Substitutions in a nanobody modelled against a bacterial DUF4286 family protein

The target is a bacterial protein of the DUF4286 family, of which the sequence used here may be a single domain. The site spans a helical stretch, a short loop and neighbouring β-strands. All structures and binding effects described here are computational predictions, not measurements.

Target sequence: MSTVYEVDLDLDAAIAEDYLAWLREHVAEILALPGFVDAQIQAVRDPAPASDRVRLCVSYRLDGPASLEAYLRDHAPRLRAQGMERFGGRFSASRRVMDILPR

Starting nanobody: QVQLVESGGGSVQAGGSLRLSCAASGVTLSNYLMGWFRQAPGKQREFVAAIEWSGGSTYYADSVKGRFTITRDNAKNTMYLQMDSLKPEDTAVYYCNADNDDIGEKSYWYWGQGTQVTVSS

Backbone model:
Amino acid sequence: MSTVYEVDLDLDAAIAEDYLAWLREHVAEILALPGFVDAQIQAVRDPAPASDRVRLCVSYRLDGPASLEAYLRDHAPRLRAQGMERFGGRFSASRRVMDILPR
Amino acid sequence: QVQLVESGGGSVQAGGSLRLSCAASGVTLSNYLMGWFRQAPGKQREFVAAIEWSGGSTYYADSVKGRFTITRDNAKNTMYLQMDSLKPEDTAVYYCNADNDDIGEKSYWYWGQGTQVTVSS
Repeated sequence: MSTVYEVDLDLDAAIAEDYLAWLREHVAEILALPGFVDAQIQAVRDPAPASDRVRLCVSYRLDGPASLEAYLRDHAPRLRAQGMERFGGRFSASRRVMDILPR
Repeated sequence: QVQLVESGGGSVQAGGSLRLSCAASGVTLSNYLMGWFRQAPGKQREFVAAIEWSGGSTYYADSVKGRFTITRDNAKNTMYLQMDSLKPEDTAVYYCNADNDDIGEKSYWYWGQGTQVTVSS
């Protein structure tokens, strides 16, 4: 349990309800893939988004960087196409990868 | 820097065909989802088609399925949209888009300038 893949989402507020409903199903599909352990969907409170935007963060926990590399190679384009087809032009995403450090 | 240049737009009568090109430079596209969007006057930009660069899997909006075909030429770093059986409803500015899953990149960060397609009755 060593890798966190974080997706920061900036949505047009007009689509946010529909996007979140879709996102829950989208995250469930990803969690069924090899190496995905856990996920959280978080709404950004501070800094507050502009009144016409909603900010979400999805944090996925994976069993290691090899599983993330396999996801990015084998599944991610297909899964991004789902969002592009339904909501393209009305949201943006940015991504980072972190390792969980021992305490 | 990813740079995208569209070409191939123009005017055509209904039932006709056009082929759009999008040449990409400044990047290796292997992890990219490349796409076409269009925007008619007074409407929001809408999805048309996309292709996974590595595997070649394709995706189409329902309104264009069976009429449009997206392809790519890896050696030329170029994506194409073959548009057949064109209808006046296809009139729009067509934009190519490059979306990658690389860390730190925003989706839809890379857009071309657009190419006009006009379909007359």

Numbering is sequential along each chain, not by an antibody scheme. Substitutions are always in the binder, and each trial is compared with the parent sequence, the best design up to that point.

Trial 1 puts leucine in place of Asp99, arginine in place of Lys106 and lysine in place of Tyr108, all in CDR3. Asp99 pairs with target Arg80 and touches Met84, Lys106 grazes target residues 92–94, and Tyr108 makes no lasting contact. With these in place, the binder is predicted to bind better, and all three are carried forward. Leu99 retains only the Met84 contact, while Arg106 forms a salt bridge with target Asp8 and hydrogen bonds to Ser92 and Ser94. This network may outweigh the nearby positive charge of target Arg55, though no substitution is isolated.

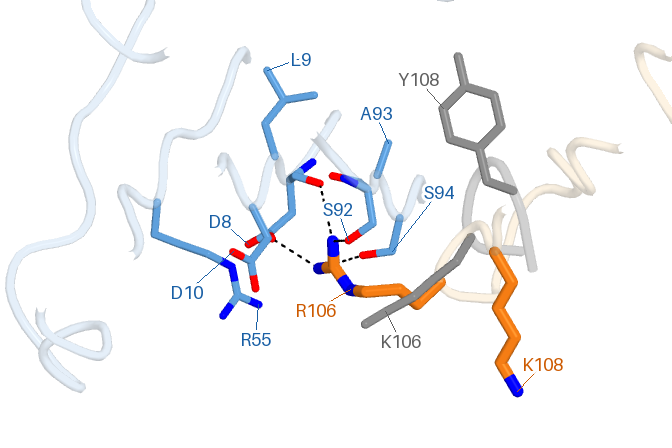
Arg106 and Lys108 with target Asp8, Arg55 and Ser92; in close-ups, old side chains are gray, new ones orange and target residues blue. Each close-up shows one of several predicted models, with close polar atoms joined by dashes; the text goes by what most predictions agree on, which may be fewer bonds.

Trial 2 puts isoleucine in place of Leu33 (CDR1), arginine in place of Tyr59 (CDR2) and alanine in place of Gly104 (CDR3). Leu33 rests on target Arg80, Ala81 and Met84, Tyr59 lies against Arg78 and Ala81 and hydrogen-bonds to the Arg78 backbone, and Gly104 makes a backbone hydrogen bond with Arg95. The variant is predicted to lower affinity sharply. Ile33 keeps its partners, but Arg59 trades target Arg78 for a salt bridge with Glu85, and Ala104 loses its bond. The lost hydrogen bonds are plausible causes.

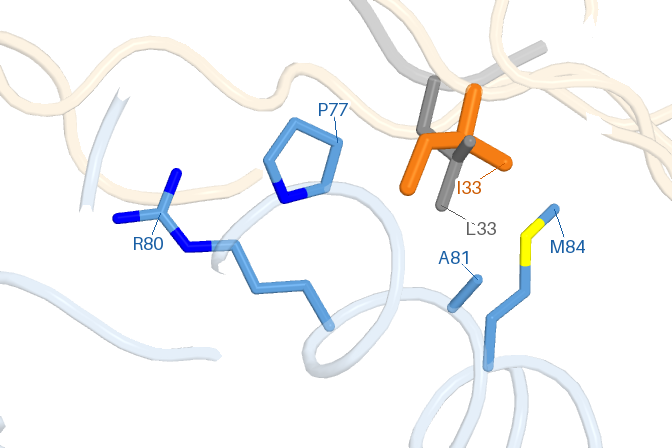
Isoleucine in place of Leu33, with target Arg80, Ala81 and Met84.

Trial 3 puts asparagine in place of Ser30, which has no stable contact, and arginine in place of Glu105, which brushes target Ala93 and Ser94. When these enter the parent sequence, predicted binding is essentially unchanged, and neither is retained. Contacts stay marginal, which probably explains why even a charge reversal is tolerated.

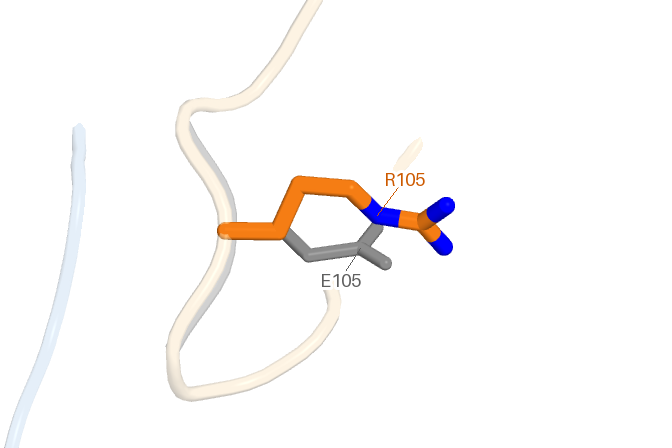
Arginine in place of Glu105, with no target residue close enough to draw.

Trial 4 puts tryptophan in place of Tyr59, isoleucine in place of Leu99 and glutamine in place of Ile103. The old residues touch target Arg78 and Ala81, Met84, and Arg95, respectively. The variant is expected to bind less tightly than the parent. Trp59 reaches target Pro77 but loses the hydrogen bond, while Ile99 and Gln103 make only glancing contact, suggesting a looser fit.

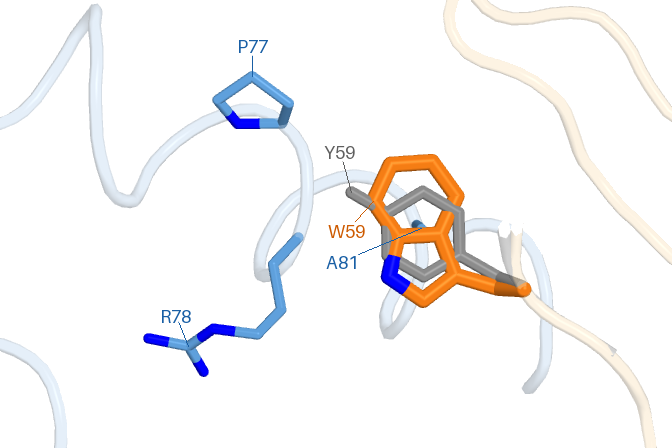
Tryptophan in place of Tyr59, with target Pro77, Arg78 and Ala81.

Trial 5 puts glutamate in place of Tyr59, glutamine in place of Asp101 and histidine in place of Glu105. Tyr59 holds target Arg78, Asp101 forms salt bridges with Arg80 and Arg95, and Glu105 is peripheral. The resulting binder is predicted to bind far worse. Glu59 touches only target Ala81, and neutral Gln101 hydrogen-bonds to Arg80 but cannot form salt bridges, probably a costly loss between arginines.

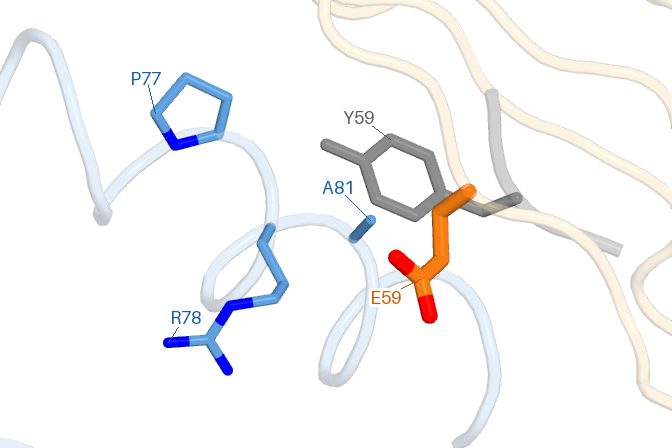
Glutamate in place of Tyr59, with target Pro77, Arg78 and Ala81.

Trial 6 puts valine in place of Leu33, leucine in place of Asn97 and glutamate in place of Asp101. Leu33 covers the target helix, Asn97 grazes Met84, and Asp101 links Arg80 and Arg95. The combination is computed to lower affinity. Leu97 stays marginal, the shorter Val33 reaches only target Met84, and Glu101 loses Arg95. Side-chain length thus seems to matter even when chemistry is conserved.

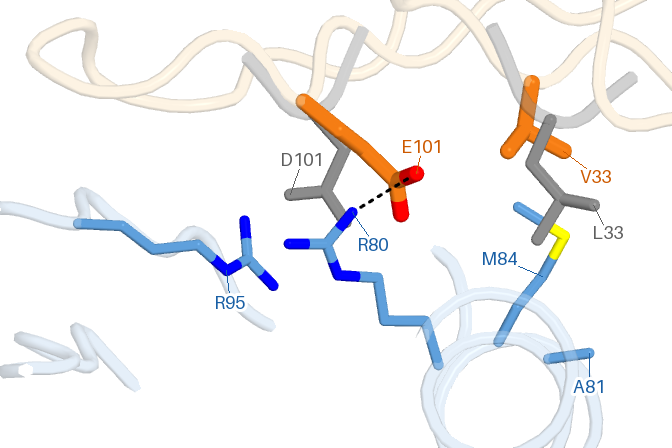
Glu101 and Val33, with target Arg80, Ala81, Met84 and Arg95.

Trial 7 puts leucine in place of Tyr59, the partner of target Arg78, and methionine in place of Trp109. Trp109 lies across target Met84, Gly88, Gly89 and Phe91 and hydrogen-bonds to the Phe91 backbone. On their introduction, predicted binding is greatly weakened, and no reliable binding mode emerges. Methionine lacks the indole's flat surface and hydrogen-bond donor, and the other replacements for Tyr59 still give a defined complex, so suspicion falls on losing Trp109.

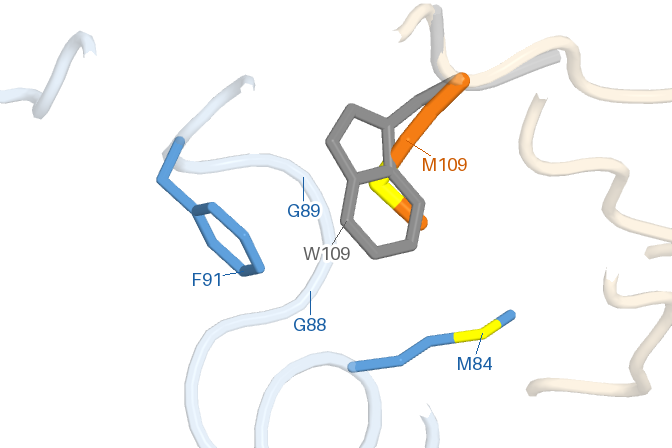
Methionine in place of Trp109, with target Met84, Gly88, Gly89 and Phe91.

Trial 8 puts arginine in place of Tyr59, threonine in place of Arg106 and glycine in place of Ser107. The old residues bond to target Arg78, to Asp8 and Ser92, and to the Ala93 backbone, respectively. The variant is expected to bind less well than the parent. Arg59 again turns to target Glu85, while Thr106 and Gly107 merely skim the strand. The new salt bridge apparently cannot repay the lost bonds.

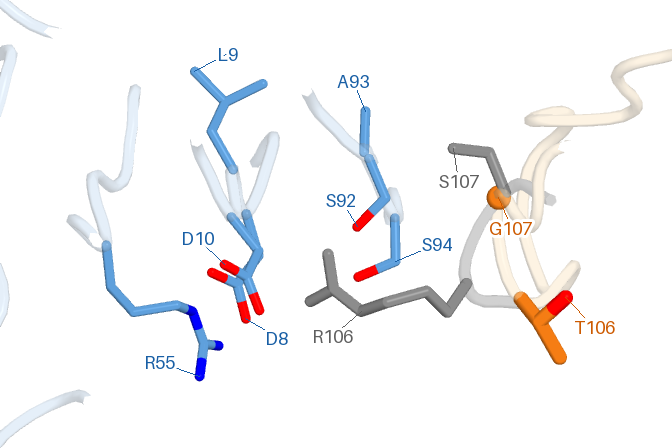
Thr106 and Gly107, with target Asp8, Ser92 and Ala93.

Trial 9 puts glutamate in place of Tyr59, which lies on target Arg78 and Ala81, and isoleucine in place of Leu99, which lies on Met84. With both present, the binder is predicted to bind worse. Glu59 loses target Arg78, and Ile99 scarcely reaches Met84. The drop is smaller than in trial 5, which also carries Glu59, hinting that losing Asp101 adds to the cost there.

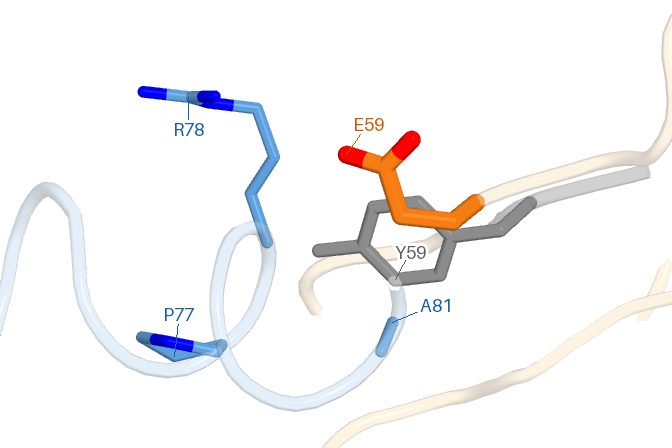
Glutamate in place of Tyr59, beside target Pro77, Arg78 and Ala81.

Trial 10 puts aspartate in place of Glu52 and serine in place of Gly55, both in CDR2, and methionine in place of Ile103. Glu52 touches target Pro77, Gly55 has no lasting contact, and Ile103 touches Arg95. The variant is predicted to enhance affinity and becomes the parent sequence. Asp52 keeps its contact and Ser55 adds none, while Met103 extends over target Tyr5, Arg95, Arg96 and Val97. Its long, flexible chain is a plausible, though unisolated, source of the gain.

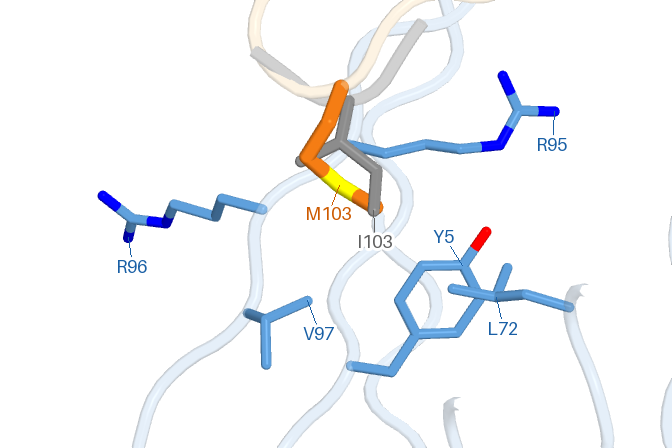
Methionine in place of Ile103, with target Tyr5, Arg95, Arg96 and Val97.

Trial 11 puts tryptophan in place of Leu33, glutamate in place of Asp52 and isoleucine in place of Ser107. Leu33 and Asp52 sit on the target helix, and Ser107 bonds to the Ala93 backbone. With these introduced, predicted binding is much weaker, and the binder cannot be placed reliably. Glu52 is tolerated in earlier parents, so crowding by Trp33 or loss of the serine hydroxyl is the likelier cause.

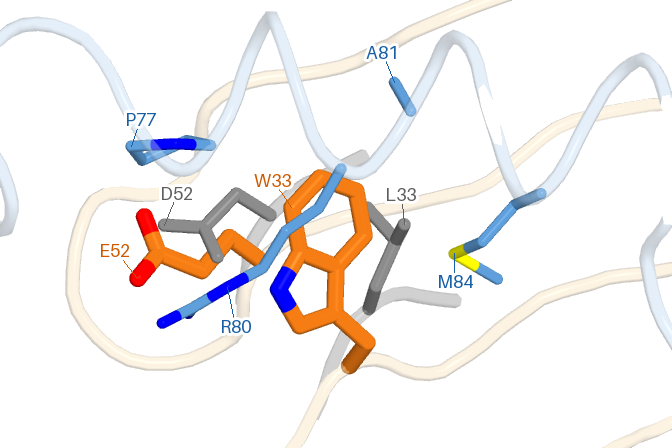
Trp33 and Glu52, with target Pro77, Arg80, Ala81 and Met84.

Trial 12 puts proline in place of Leu33, arginine in place of Asp52 and asparagine in place of Gly104. The old residues meet target Arg80, Ala81 and Met84, Pro77, and the Arg95 backbone, respectively. The variant is expected to bind far less tightly, and its position is uncertain. Proline may distort CDR1, and Arg52 would bring positive charge near target Arg80, but no contacts are available to check either idea.

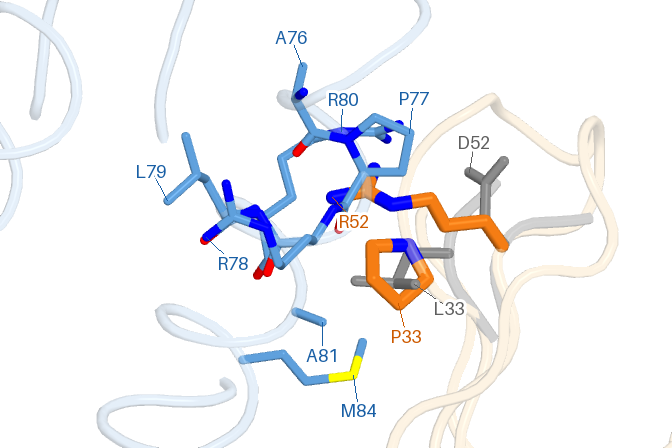
Pro33 and Arg52 laid onto the earlier design's pose, with target Pro77, Arg80 and Met84.

Trial 13 puts leucine in place of Asp52, arginine in place of Gly104 and proline in place of Ser107. Asp52 touches target Pro77, while the other two pair with the backbone of Arg95 and Ala93. The binder is then predicted to bind far worse, without a dependable modelled complex. Proline has no amide hydrogen and arginine lacks glycine's backbone freedom, so strand pairing may be disrupted.

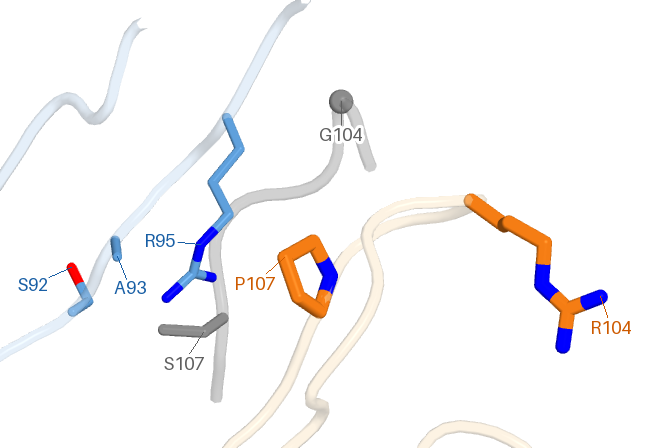
Pro107 and Arg104 laid onto the earlier design's pose, with target Ser92, Ala93 and Arg95.

Trial 14 puts histidine in place of Asn100 and proline in place of Asp102, CDR3 residues with no persistent target contact. The pair is computed to enhance affinity and is carried forward. Neither new residue engages the target, and binder Phe37 loses target Gly88, so contacts do not explain the gain. Proline might stiffen the loop in a favorable shape.

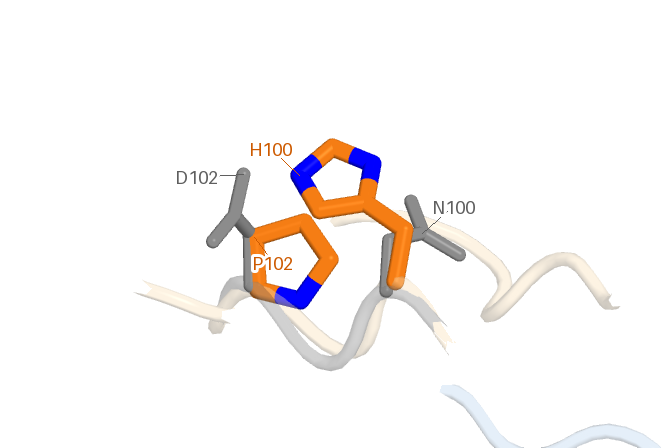
Pro102 and His100, with no target residue close enough to draw.

Trial 15 puts leucine in place of Asp101, glutamate in place of Arg106 and aspartate in place of Ser107. The old residues engage target Arg80 and Arg95, Asp8 and Ser92, and Ala93, respectively. When these enter the parent, predicted binding is greatly weakened. Asp107 gains a salt bridge with target Arg95, but Leu101 forms none, and Glu106 loses Asp8 and sits near the like-charged Asp10. Poorer charge matching probably dominates.

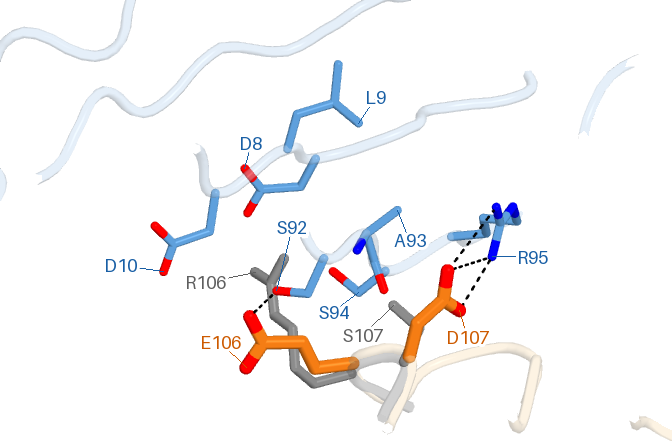
Glu106 and Asp107, with target Asp8, Asp10, Ala93 and Arg95.

Trial 16 puts glutamate in place of both Tyr59, which holds target Arg78, and Asp101, which links Arg80 and Arg95. The variant is expected to bind far less well. Glu59 again loses target Arg78, while Glu101 keeps its salt bridges but no longer packs against Arg80. Binder Met103 also loses target Tyr5, and Arg106 a hydrogen bond to Ser92, suggesting that CDR3 shifts.

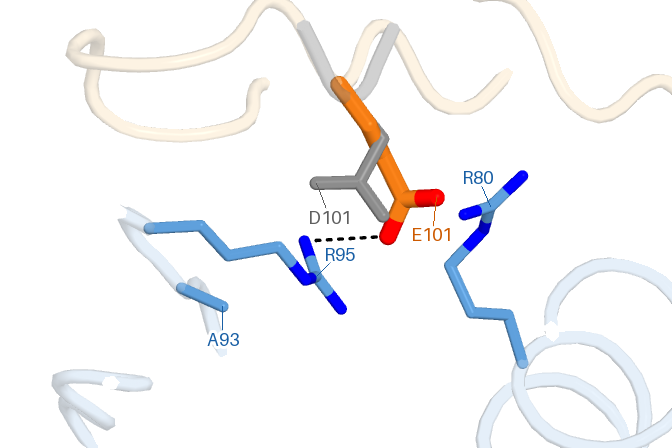
Glutamate in place of Asp101, with target Arg80, Ala93 and Arg95.

Trial 17 puts alanine in place of Leu33, serine in place of Gly104 and lysine in place of Arg106. The old residues contact the target helix, the Arg95 backbone, and Asp8 and Ser92, respectively. With these in place, the binder is predicted to bind worse. Ala33 reaches only target Met84, Ser104 loses the backbone bond, and Lys106 pairs with Asp10 without arginine's hydrogen bonds. Any of these losses could contribute.

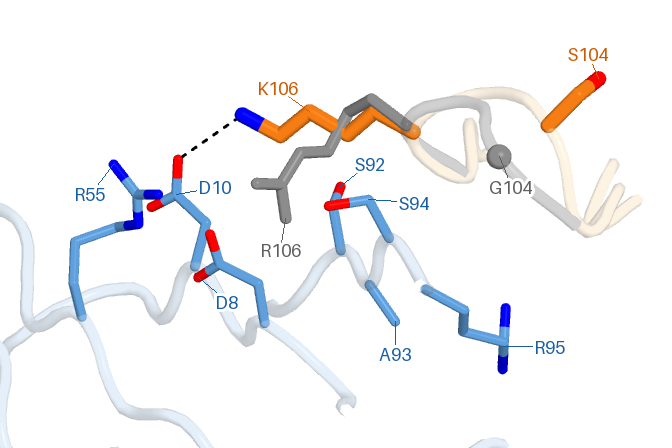
Lys106 and Ser104, with target Asp8, Asp10, Ser92 and Arg95.

Trial 18 puts asparagine in place of His100, isoleucine in place of Met103 and lysine in place of Arg106, restoring starting residues. His100 has no stable contact, Met103 spans target Tyr5 and residues 95–97, and Arg106 bonds to Asp8 and Ser92. The reversion is predicted to lower affinity. Ile103 touches only target Arg95, and Lys106 again shifts to Asp10, consistent with methionine and arginine contributing to the earlier gains.

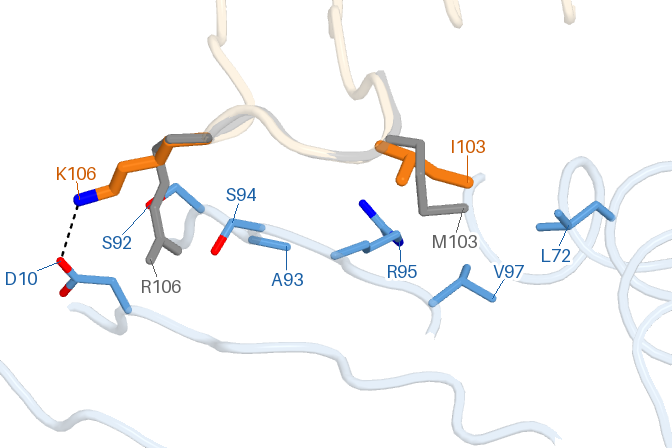
Lys106 and Ile103, with target Asp10, Ser92, Arg95 and Val97.

The best design is that of trial 14, predicted to bind far better than the start, with a confidently modelled interface. It carries Asp52, Ser55, Leu99, His100, Pro102, Met103, Arg106 and Lys108.

Final sequence: QVQLVESGGGSVQAGGSLRLSCAASGVTLSNYLMGWFRQAPGKQREFVAAIDWSSGSTYYADSVKGRFTITRDNAKNTMYLQMDSLKPEDTAVYYCNALHDPMGERSKWYWGQGTQVTVSS

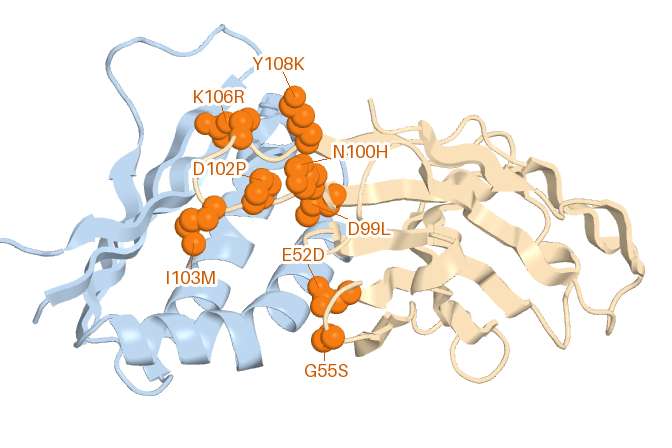
The final complex, with the target pale blue, the binder pale orange and side chains that differ from the start as orange spheres.

Against the target helix, the predictions favor leucine at binder position 33 and tyrosine at 59, which combines packing with a hydrogen bond to the target Arg78 backbone. Binder Phe37, Phe47 and Trp109 surround target Met84, although the phenylalanines are never varied. Target Arg80 is best met by short acidic side chains: binder Asp101, which also reaches Arg95, and Asp52, which forms a salt bridge to Arg80 in the final model.

Along the target strands, the predictions favor a long hydrophobic methionine at binder position 103, glycine at 104 and serine at 107 for backbone pairing, and arginine at 106 facing target Asp8 and Ser92. They disfavor variants that replace Tyr59 or Trp109, resize Leu33, neutralize or lengthen Asp101, add a side chain at 104, or put acid at 106. Because substitutions are always tested in groups, these preferences for individual positions remain inferences.